# Mutating a minibinder against an Actinomycetes polyketide cyclase family protein

The target was a polyketide cyclase / dehydrase and lipid transport protein from Actinomycetes.

Target sequence: MPDIDVVDSTWICARPAVVAAMVADPVNWRRWWPELDLLPDEWRGDRGMRWTVRADSSGNSGSMEVWLEPALDGVVLHYFLRLDAAGGRPMTRRRRVRLSDVHRRRAKRSFWALADQLDPGRWTRVGAPRG

Starting binder sequence: SAREEAREIIEKFRKKFEKLREVIEKLRDELETREEKKAFFSKMVDELVKIERKFRREMAEVVAAAKDPDEAEEFRELAREVMEEAAYRVFSRP

In silico complex, binder last:
């Protein structure tokens, strides 16, 4: 089990191809994940993409994936980040949970920003979620 | 009235969407592998779609019972808003 193990899902009111194009654009990776040193690993068209994570800000490394699943009138963006600490030394459970949550929240802010970009005014219609 | 029925249907289905959100929140941290997580979230998306289809079916009856075309469109818009809210909330974490 990786030291950092993030899973997150965000529904976006946009066509899968539109979201996939945004995910595949390296300009967006630098905006969304400025703390990650990413190497594209596999492009899956409208289904998303995988990356090798060469390092985060603390030197952790591993893999990242976006999987896009069409649903309702939009797409669910499923996000996976799996990192291990350098040096092979396992983290405590408490530290793993805390650091995973830090990574999850940073990524989630970017996915809400993407949702706002592709569905302008969504919060006028449905109200902003807390957190 | 059709309006009263619409409110009752919306409240019933908001509760169903909230229950689905609770199931997702409770169970996501019990999964270990990427494959288990993908299977779980795919199943949760399938459940969301099933609930949505039932909701649309019940709301279609209320739309048909609306007093005029303006009220029918209002009910369609309410249904759309409820589904967008559910889609954005069901997978949300604080």
């Amino acid at each position: 089990m990786p030291d950092i193990d993030v899973v997150d899902s965000t529904w976006i009111c946009a066509r899968p191809a539109v979201v996939a194009a945004m995910v595949a654009d390296p300009v967006n990776w630098r905006r969304w994940w400025p703390e990650l040193d990413l190497l594209p690993d596999e492009w899956r068209g409208d289904r998303g993409m995988r990356w090798t994570v060469r390092a985060d800000s603390s030197g952790n490394s591993g893999s990242m994936e976006v999987w896009l699943e069409p649903a309702l009138d939009g797409v669910v963006l499923h996000y996976f980040l799996r990192l291990d600490a350098a040096g092979g030394r396992p983290m405590t459970r408490r530290r793993r949970v805390r650091l995973s949550d830090v990574h999850r929240r940073r990524a989630k802010r970017s996915f809400w920003a993407l949702a706002d970009q592709l569905d302008p005014g969504r919060w006028t219609r449905v109200g902003a979620p807390r957190g | 009235s059709a309006r009263e029925e619409a409110r009752e249907i919306i409240e019933k289905f908001r509760k169903k969407f909230e229950k689905l959100r609770e199931v997702i929140e409770k169970l996501r941290d019990e999964l270990e592998t990427r494959e288990e997580k993908k299977a779980f979230f795919s199943k949760m998306v399938d459940e969301l779609v099933k609930i949505e289809r039932k909701f649309r079916r019940e709301m279609a009856e209320v739309v048909a019972a609306a007093k005029d075309p303006d009220e029918a469109e209002e009910f369609r818009e309410l249904a759309r808003e409820v589904m967008e809210e559910a889609a954005y909330r069901v997978f949300s974490r604080p």

All structures and binding outcomes described here were computed, not measured.

## Glu52→Phe

Glu52, on the binder's second helix, rested against target Leu72. Replacing it with phenylalanine was predicted to destabilize the complex severely, and the starting design remained the incumbent. The candidate could not be placed reliably on the target, so no new contacts explained why a plausible pairing of phenylalanine with leucine fared so poorly.

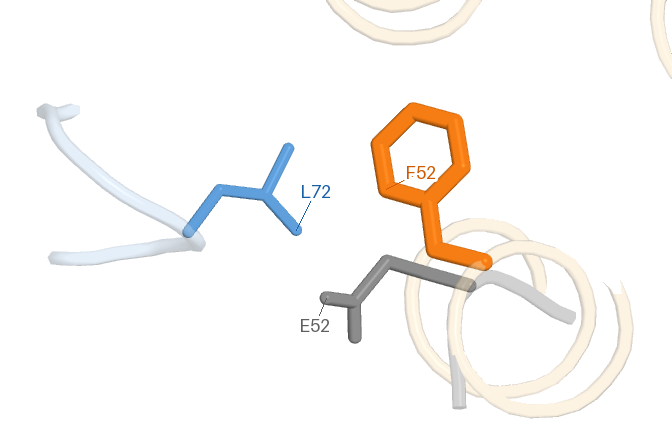
Glu52→Phe beside target Leu72, with the old side chain in gray, the new one in orange and the target in blue. Throughout, dashed lines are the polar contacts of just the one model drawn; the text counts only contacts that most of the models share.

## Val45→His

Binder Val45, also on helix 2, lay against target Glu69. Histidine here was predicted to destabilize the complex greatly and was dropped. No dependable binding arrangement emerged. A larger, polar ring may have fitted badly in a space that suited a compact aliphatic group.

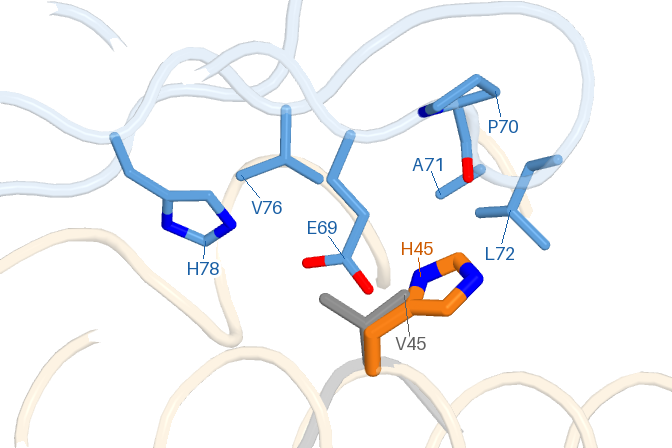
Val45→His among target Glu69, Leu72, Val76 and His78.

## Phe91→Glu

On binder helix 3, Phe91 packed against Ser9 and Val76 in the target's strands. The prediction for glutamate was a large destabilization, and the incumbent stayed. The binder's position became uncertain. The mutation probably removed useful nonpolar packing while putting a charge where it would be costly to shed water.

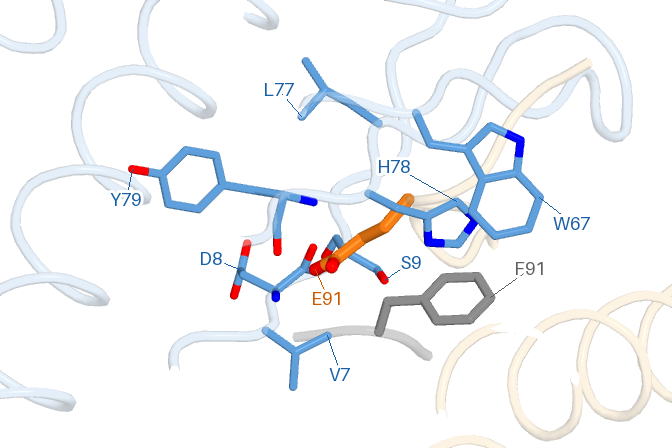
Phe91→Glu with target Val7, Ser9, Trp67 and His78.

## Arg93→Glu

Arg93, in the binder's terminal loop, touched target Arg104 despite their shared positive charge. Reversing that charge was predicted to leave stability essentially unchanged, and the mutation was not kept.

Glu93 formed a salt bridge with target Arg130, and the backbone of binder Phe91 gained a hydrogen bond to target Lys108. Binder Arg28, however, now lay near target Arg104. The new repulsion may have offset the gains, or charge pairs on this tail may have mattered little.

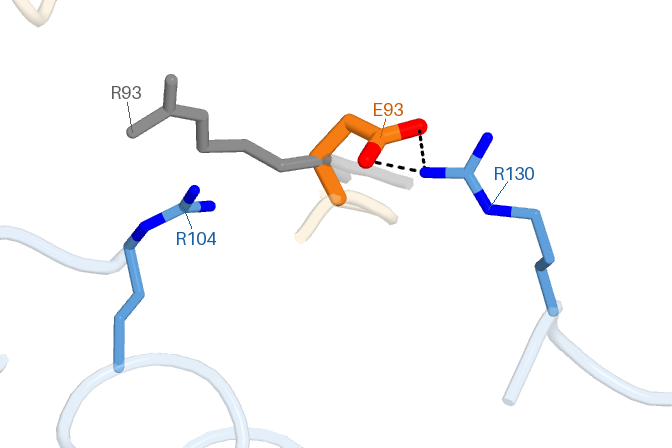
Arg93→Glu with target Arg104 and Arg130.

## Phe41→Arg and Glu52→Phe

This candidate changed two helix 2 residues: Phe41, which covered target Val7, Ser9 and His78, and Glu52, which met target Leu72. Together the mutations were predicted to destabilize the complex sharply, and neither was retained. There was no trustworthy pose to inspect. Because Glu52→Phe had been very damaging alone, the arginine's contribution could not be separated.

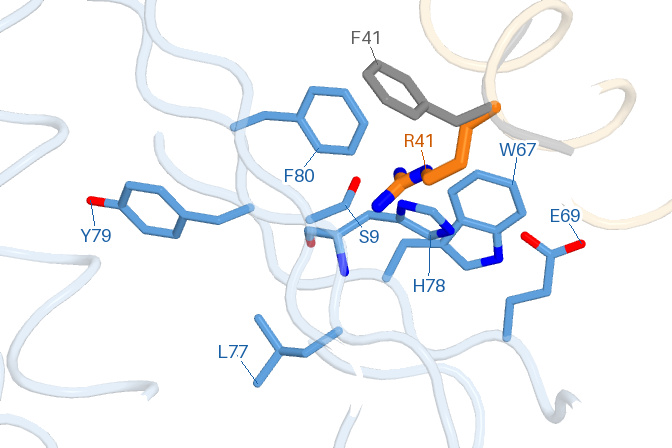
Phe41→Arg with target Ser9, Trp67, His78 and Phe80.

## Arg56→Tyr

Arg56, farther along binder helix 2, had no consistent partner on the target. Tyrosine was predicted to make the complex far less stable, leaving the incumbent in place. The candidate had no well-defined docking position, and the contacts offered no explanation for the loss.

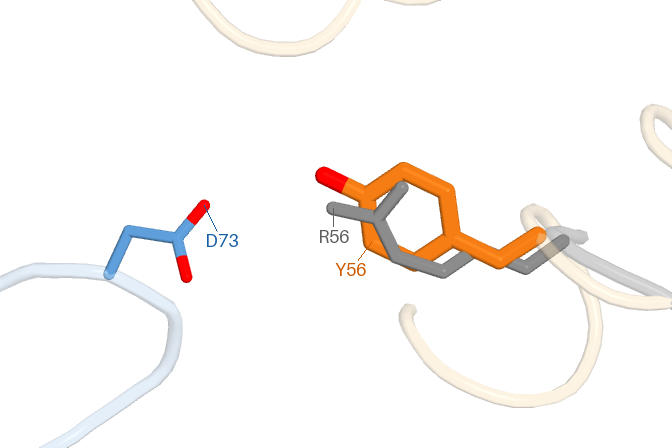
Arg56→Tyr with target Asp73.

## Phe41→Val and Val45→His

In the incumbent, Phe41 sat on target Val7, Ser9 and His78, while Val45, a helical turn away, met target Glu69. Mutating both was predicted to destabilize the complex heavily, and the pair was discarded.

The binder adopted a different pose, in which Val41 only grazed target Leu72 and His45 found no lasting partner. Losing the aromatic ring plausibly loosened the hold on the target's strands, although Val45→His alone had already produced a large loss.

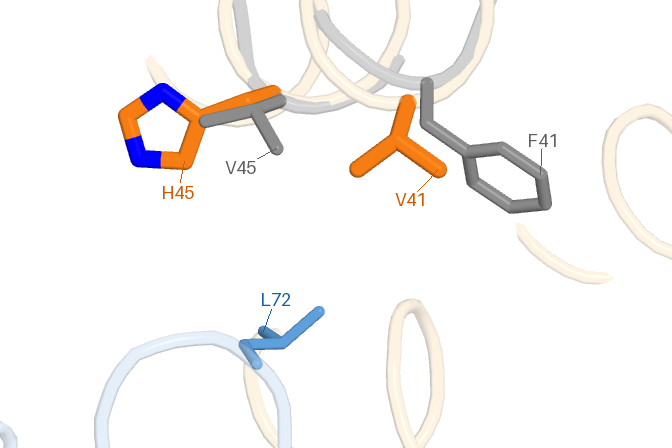
Phe41→Val and Val45→His with target Leu72.

## Phe41→Val and Ala87→Ile

Valine again replaced the binder ring that lay over target Val7, Ser9 and His78, and isoleucine replaced Ala87, a helix 3 residue touching target Trp11. A large predicted destabilization followed, so the incumbent stood. No reliable complex was modelled. A cavity at binder position 41, crowding at position 87, or both could have been responsible.

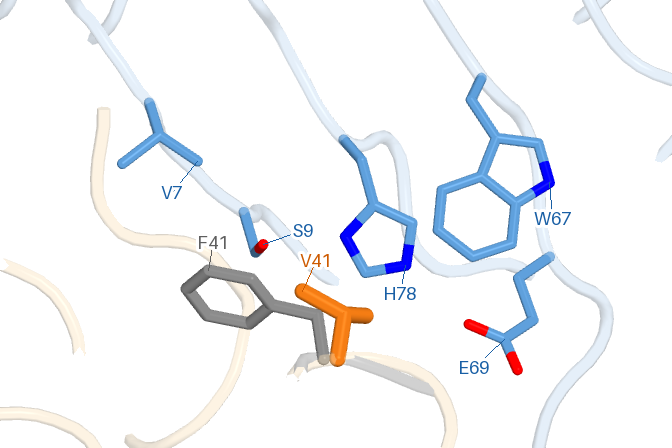
Phe41→Val with target Val7, Ser9 and His78.

## Glu85→Pro

Binder Glu85 leaned on target Val126 from helix 3. Proline was predicted to destabilize the complex strongly and was rejected. The binder's placement was left unresolved. Proline lacks the backbone amide hydrogen that a helix uses, so it probably disturbed the segment presenting binder Ala87, Tyr88 and Phe91.

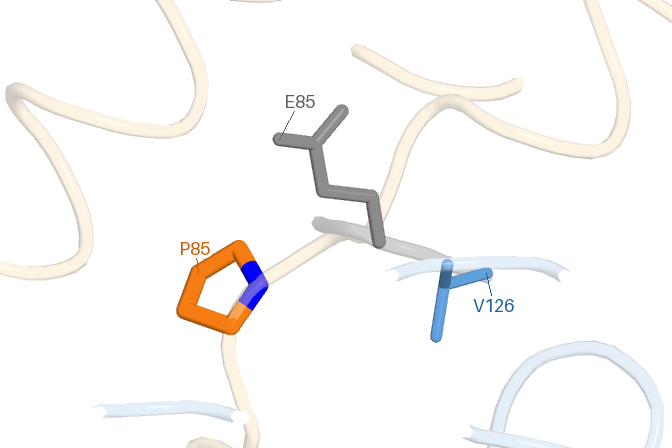
Glu85→Pro with target Val126.

## Ser42→His

Ser42, on binder helix 2, made a hydrogen bond to target Glu69. Histidine was predicted to stabilize the complex, and this candidate became the incumbent.

His42 preserved the hydrogen bond and also packed against that glutamate. Elsewhere, binder Arg28 gained a hydrogen bond to the backbone of target Val7, and the backbone of binder Phe91 gained one to target Lys108. The imidazole likely helped by filling more space while still doing serine's polar job.

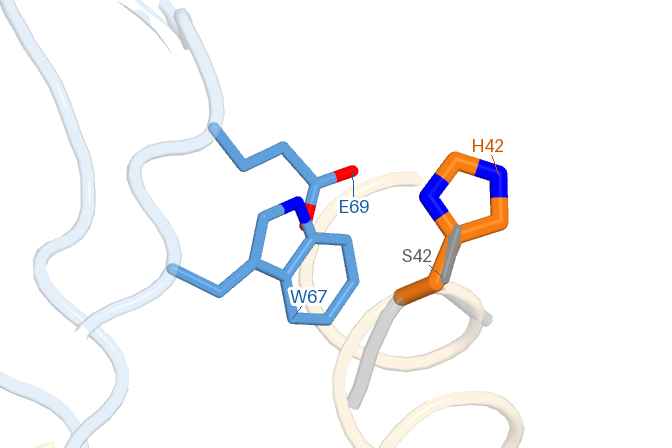
Ser42→His with target Trp67 and Glu69.

## Met83→Glu

From binder helix 3, Met83 contacted Leu72 in a target loop. With glutamate there, the complex was predicted to be much less stable than the new incumbent's, so methionine stayed. No convincing pose was found. A carboxylate was presumably a poor substitute for a flexible, nonpolar chain beside leucine.

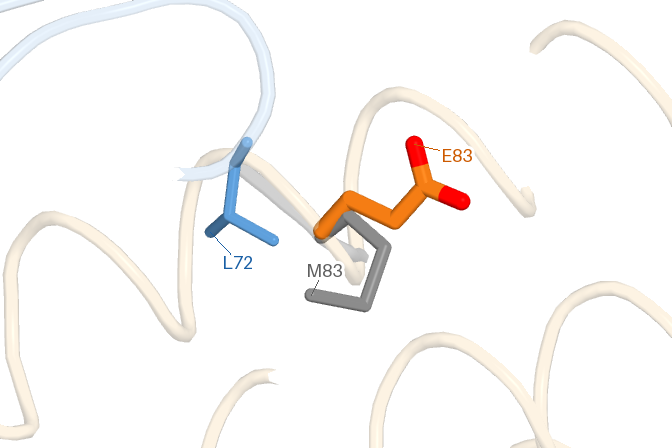
Met83→Glu with target Leu72.

## Ala87→Tyr

The methyl group of binder Ala87 sat against target Trp11. Enlarging it to tyrosine was predicted to destabilize the complex severely, and the mutation was set aside. The binder docked differently, with Tyr87 against target Ser9. This suggested that helix 3 approached the tryptophan too closely to admit a bulky residue, a reading compatible with the earlier candidate carrying Ile87.

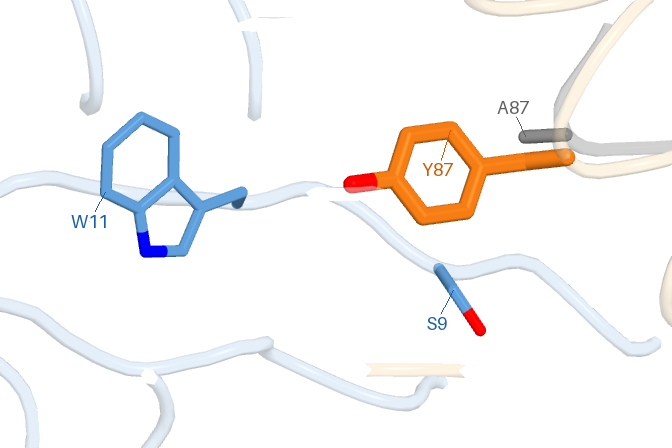
Ala87→Tyr with target Ser9 and Trp11.

## Val49→Lys and Glu84→His

Val49 on binder helix 2 only brushed target Leu72, and Glu84 on helix 3 lay near the similarly charged target Asp119. The double mutation was predicted to stabilize the complex, and both changes joined His42 in the incumbent.

Lys49 packed against target Ala71. His84 hydrogen-bonded to target Asp119 and nestled against target Trp11, Cys13 and Arg122, while binder Arg28 lost its bond to the target Val7 backbone. Exchanging a repulsion for a hydrogen bond and packing was a plausible source of the gain, but neither mutation was tested alone.

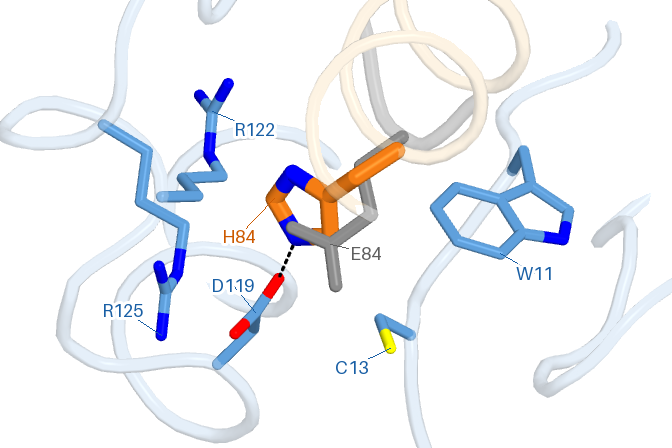
Glu84→His with target Trp11, Cys13, Asp119, Arg122 and Arg125.

## Arg34→Leu

Binder Arg34, on helix 2, formed a salt bridge with target Glu65 and a hydrogen bond with target Ser63, but also sat near target Arg50 and Arg82. Leucine was predicted to stabilize the complex further and was carried forward.

Leu34 lay against target Phe80 and Arg82. Nonpolar packing and relief from the neighboring positive charges apparently outweighed the polar bonds that were given up.

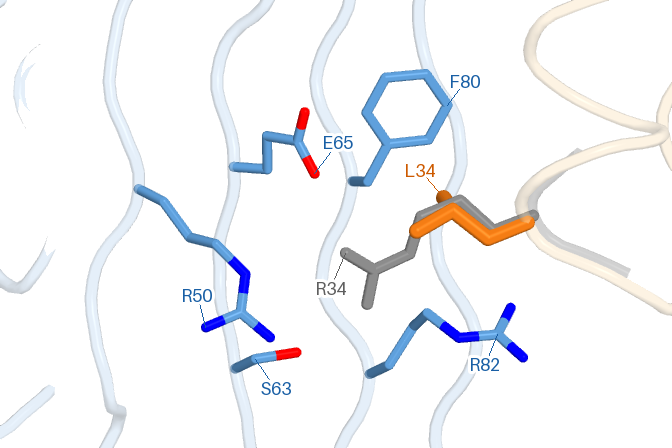
Arg34→Leu with target Arg50, Ser63, Glu65, Phe80 and Arg82.

## Arg28→Leu and Ser92→Gly

Arg28, on binder helix 1, now formed a salt bridge with target Asp8, whereas Ser92 in the terminal loop had no persistent contact. Changing both made no appreciable difference to predicted stability, and the incumbent was retained.

Leu28 met target Val7, Gly92 lightly touched target Lys108 and Trp112, and binder Phe91 added packing against target Thr10 and Trp11. These contacts may have roughly compensated for the salt bridge.

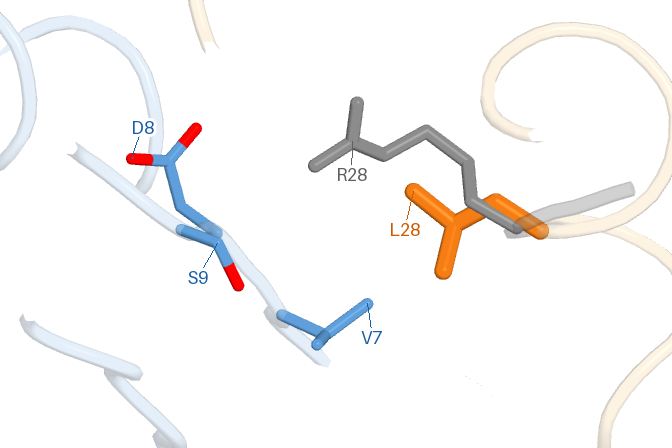
Arg28→Leu with target Val7, Asp8 and Ser9.

## Phe41→Lys and Arg89→Leu

Binder Phe41 still covered target Val7, Ser9 and His78, and Arg89 on helix 3 just reached target Val126. This pair of mutations was predicted to destabilize the complex and was not adopted.

Lys41 kept the same neighbors and added a hydrogen bond to target Ser9, while Leu89 had no regular partner. Binder His84 traded its contacts with target Cys13 and Asp119 for target Asp73. A flexible, charged chain probably replaced the flat ring imperfectly, though the helix 3 changes could also have contributed.

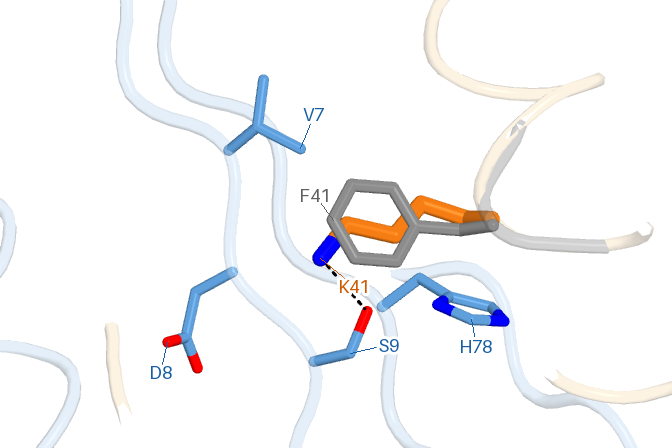
Phe41→Lys with target Val7, Asp8, Ser9 and His78.

## Lys38→Ile

Lys38 on binder helix 2 stretched across target Trp67 and Phe80 and formed a salt bridge with target Glu65, close to target Arg44. Isoleucine was predicted to destabilize the complex, so lysine remained.

Ile38 still touched the aromatic rings but could not pair with the glutamate. In contrast to binder position 34, the salt bridge here seemed worth more than relief from a nearby arginine, perhaps because Arg34 was no longer there to partner target Glu65.

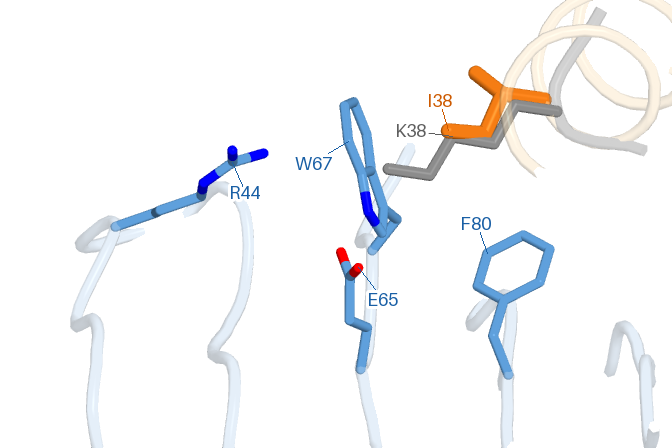
Lys38→Ile with target Arg44, Glu65, Trp67 and Phe80.

## Glu8→Ala

Glu8, on binder helix 1, made no sustained contact with the target. Alanine was predicted neither to stabilize nor to destabilize the complex appreciably, and it was not kept. Ala8 likewise stayed off the interface, which probably explained the result, although binder Glu32 picked up a contact with target Met1.

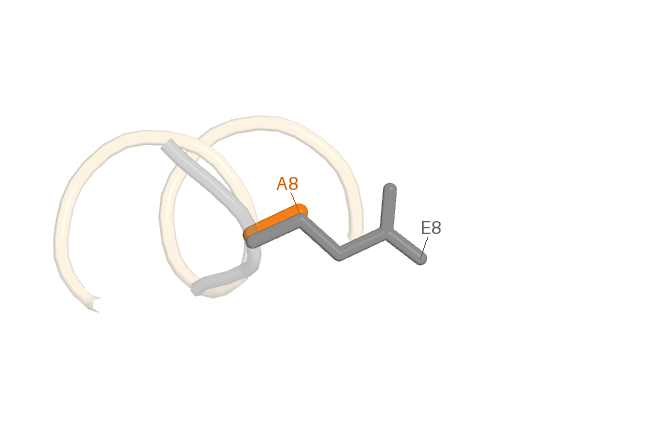
Glu8→Ala, with no target residue near enough to be drawn.

## Tyr88→Glu and Pro94→Asn

Tyr88 on binder helix 3 packed against target Trp11, Cys13 and Arg122, with hydrogen bonds to target Asp119 and the Cys13 backbone. The binder's last residue, Pro94, skimmed target Arg104. Predicted stability stayed about level with both mutated, and the incumbent held.

Glu88 contacted target Trp11 and Trp112 and formed salt bridges with target Arg122 and Arg130, though it also lay near the acidic Asp119. Asn94 had no steady partner. Binder Arg80 and His84 engaged target Asp73, with His84 letting go of target Asp119 and Arg122. The new charge pairs may have balanced the lost packing and hydrogen bonds.

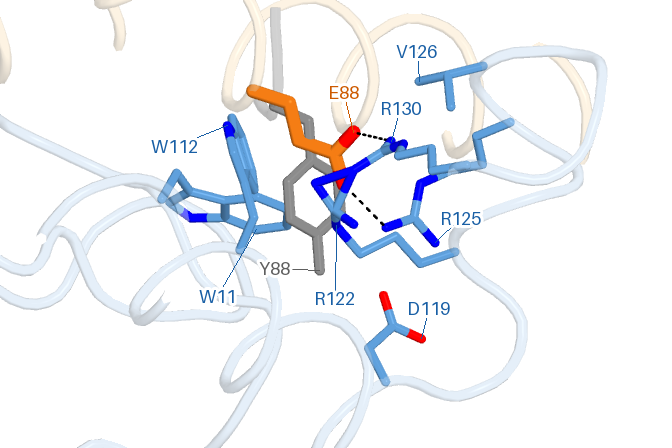
Tyr88→Glu with target Trp11, Trp112, Asp119, Arg122 and Arg130.

## Arg34→Leu, Ser42→His, Val49→Lys and Glu84→His together

The best design carried these four mutations. It was predicted to form a far more stable complex than the starting binder, and its interface was modelled with confidence.

Final binder sequence: SAREEAREIIEKFRKKFEKLREVIEKLRDELETLEEKKAFFHKMVDELKKIERKFRREMAEVVAAAKDPDEAEEFRELAREVMHEAAYRVFSRP

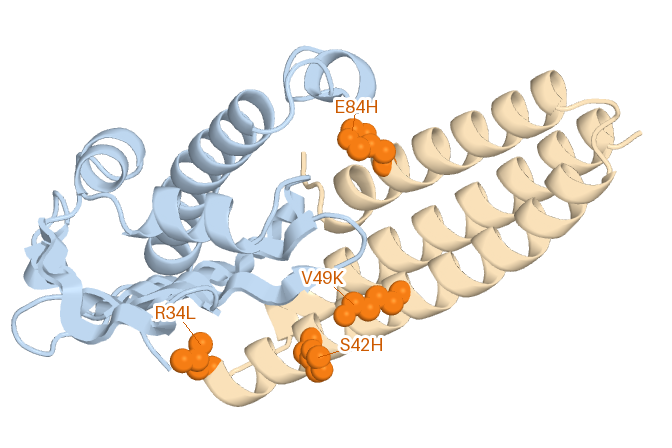
The whole final complex, with the target in pale blue, the binder in pale orange and the side chains that differ from the start as orange spheres.

## What the predictions favored

Along binder helix 2, the predictions favored nonpolar packing on the target's strands, supported by well-placed polar groups. That meant leucine at 34 against target Phe80 and Arg82, lysine at 38 reaching target Glu65, and, beside target Glu69, a hydrogen-bonding histidine at 42 and a compact valine at 45. An aromatic ring at 41 over target Val7, Ser9 and His78 also appeared preferable, although it was only ever replaced alongside another mutation.

On helix 3, they favored a nonpolar Met83 against target Leu72, a small Ala87 against target Trp11, and a hydrophobic Phe91 against target Ser9 and Val76. Binder His84, bonded to target Asp119, and Lys49, beside target Ala71, were favored as a pair. Binder position 88 accepted either tyrosine or, in a double mutant, a salt-bridging glutamate, and the changes tried in helix 1 and the tail brought no net gain.

The predictions argued against acidic residues at binder positions 83 and 91, bulky rings at 45 and 87, proline at 85 and removal of the charge at 38. They also disfavored the aromatic replacements of binder Glu52 and Arg56, for reasons the contacts did not reveal.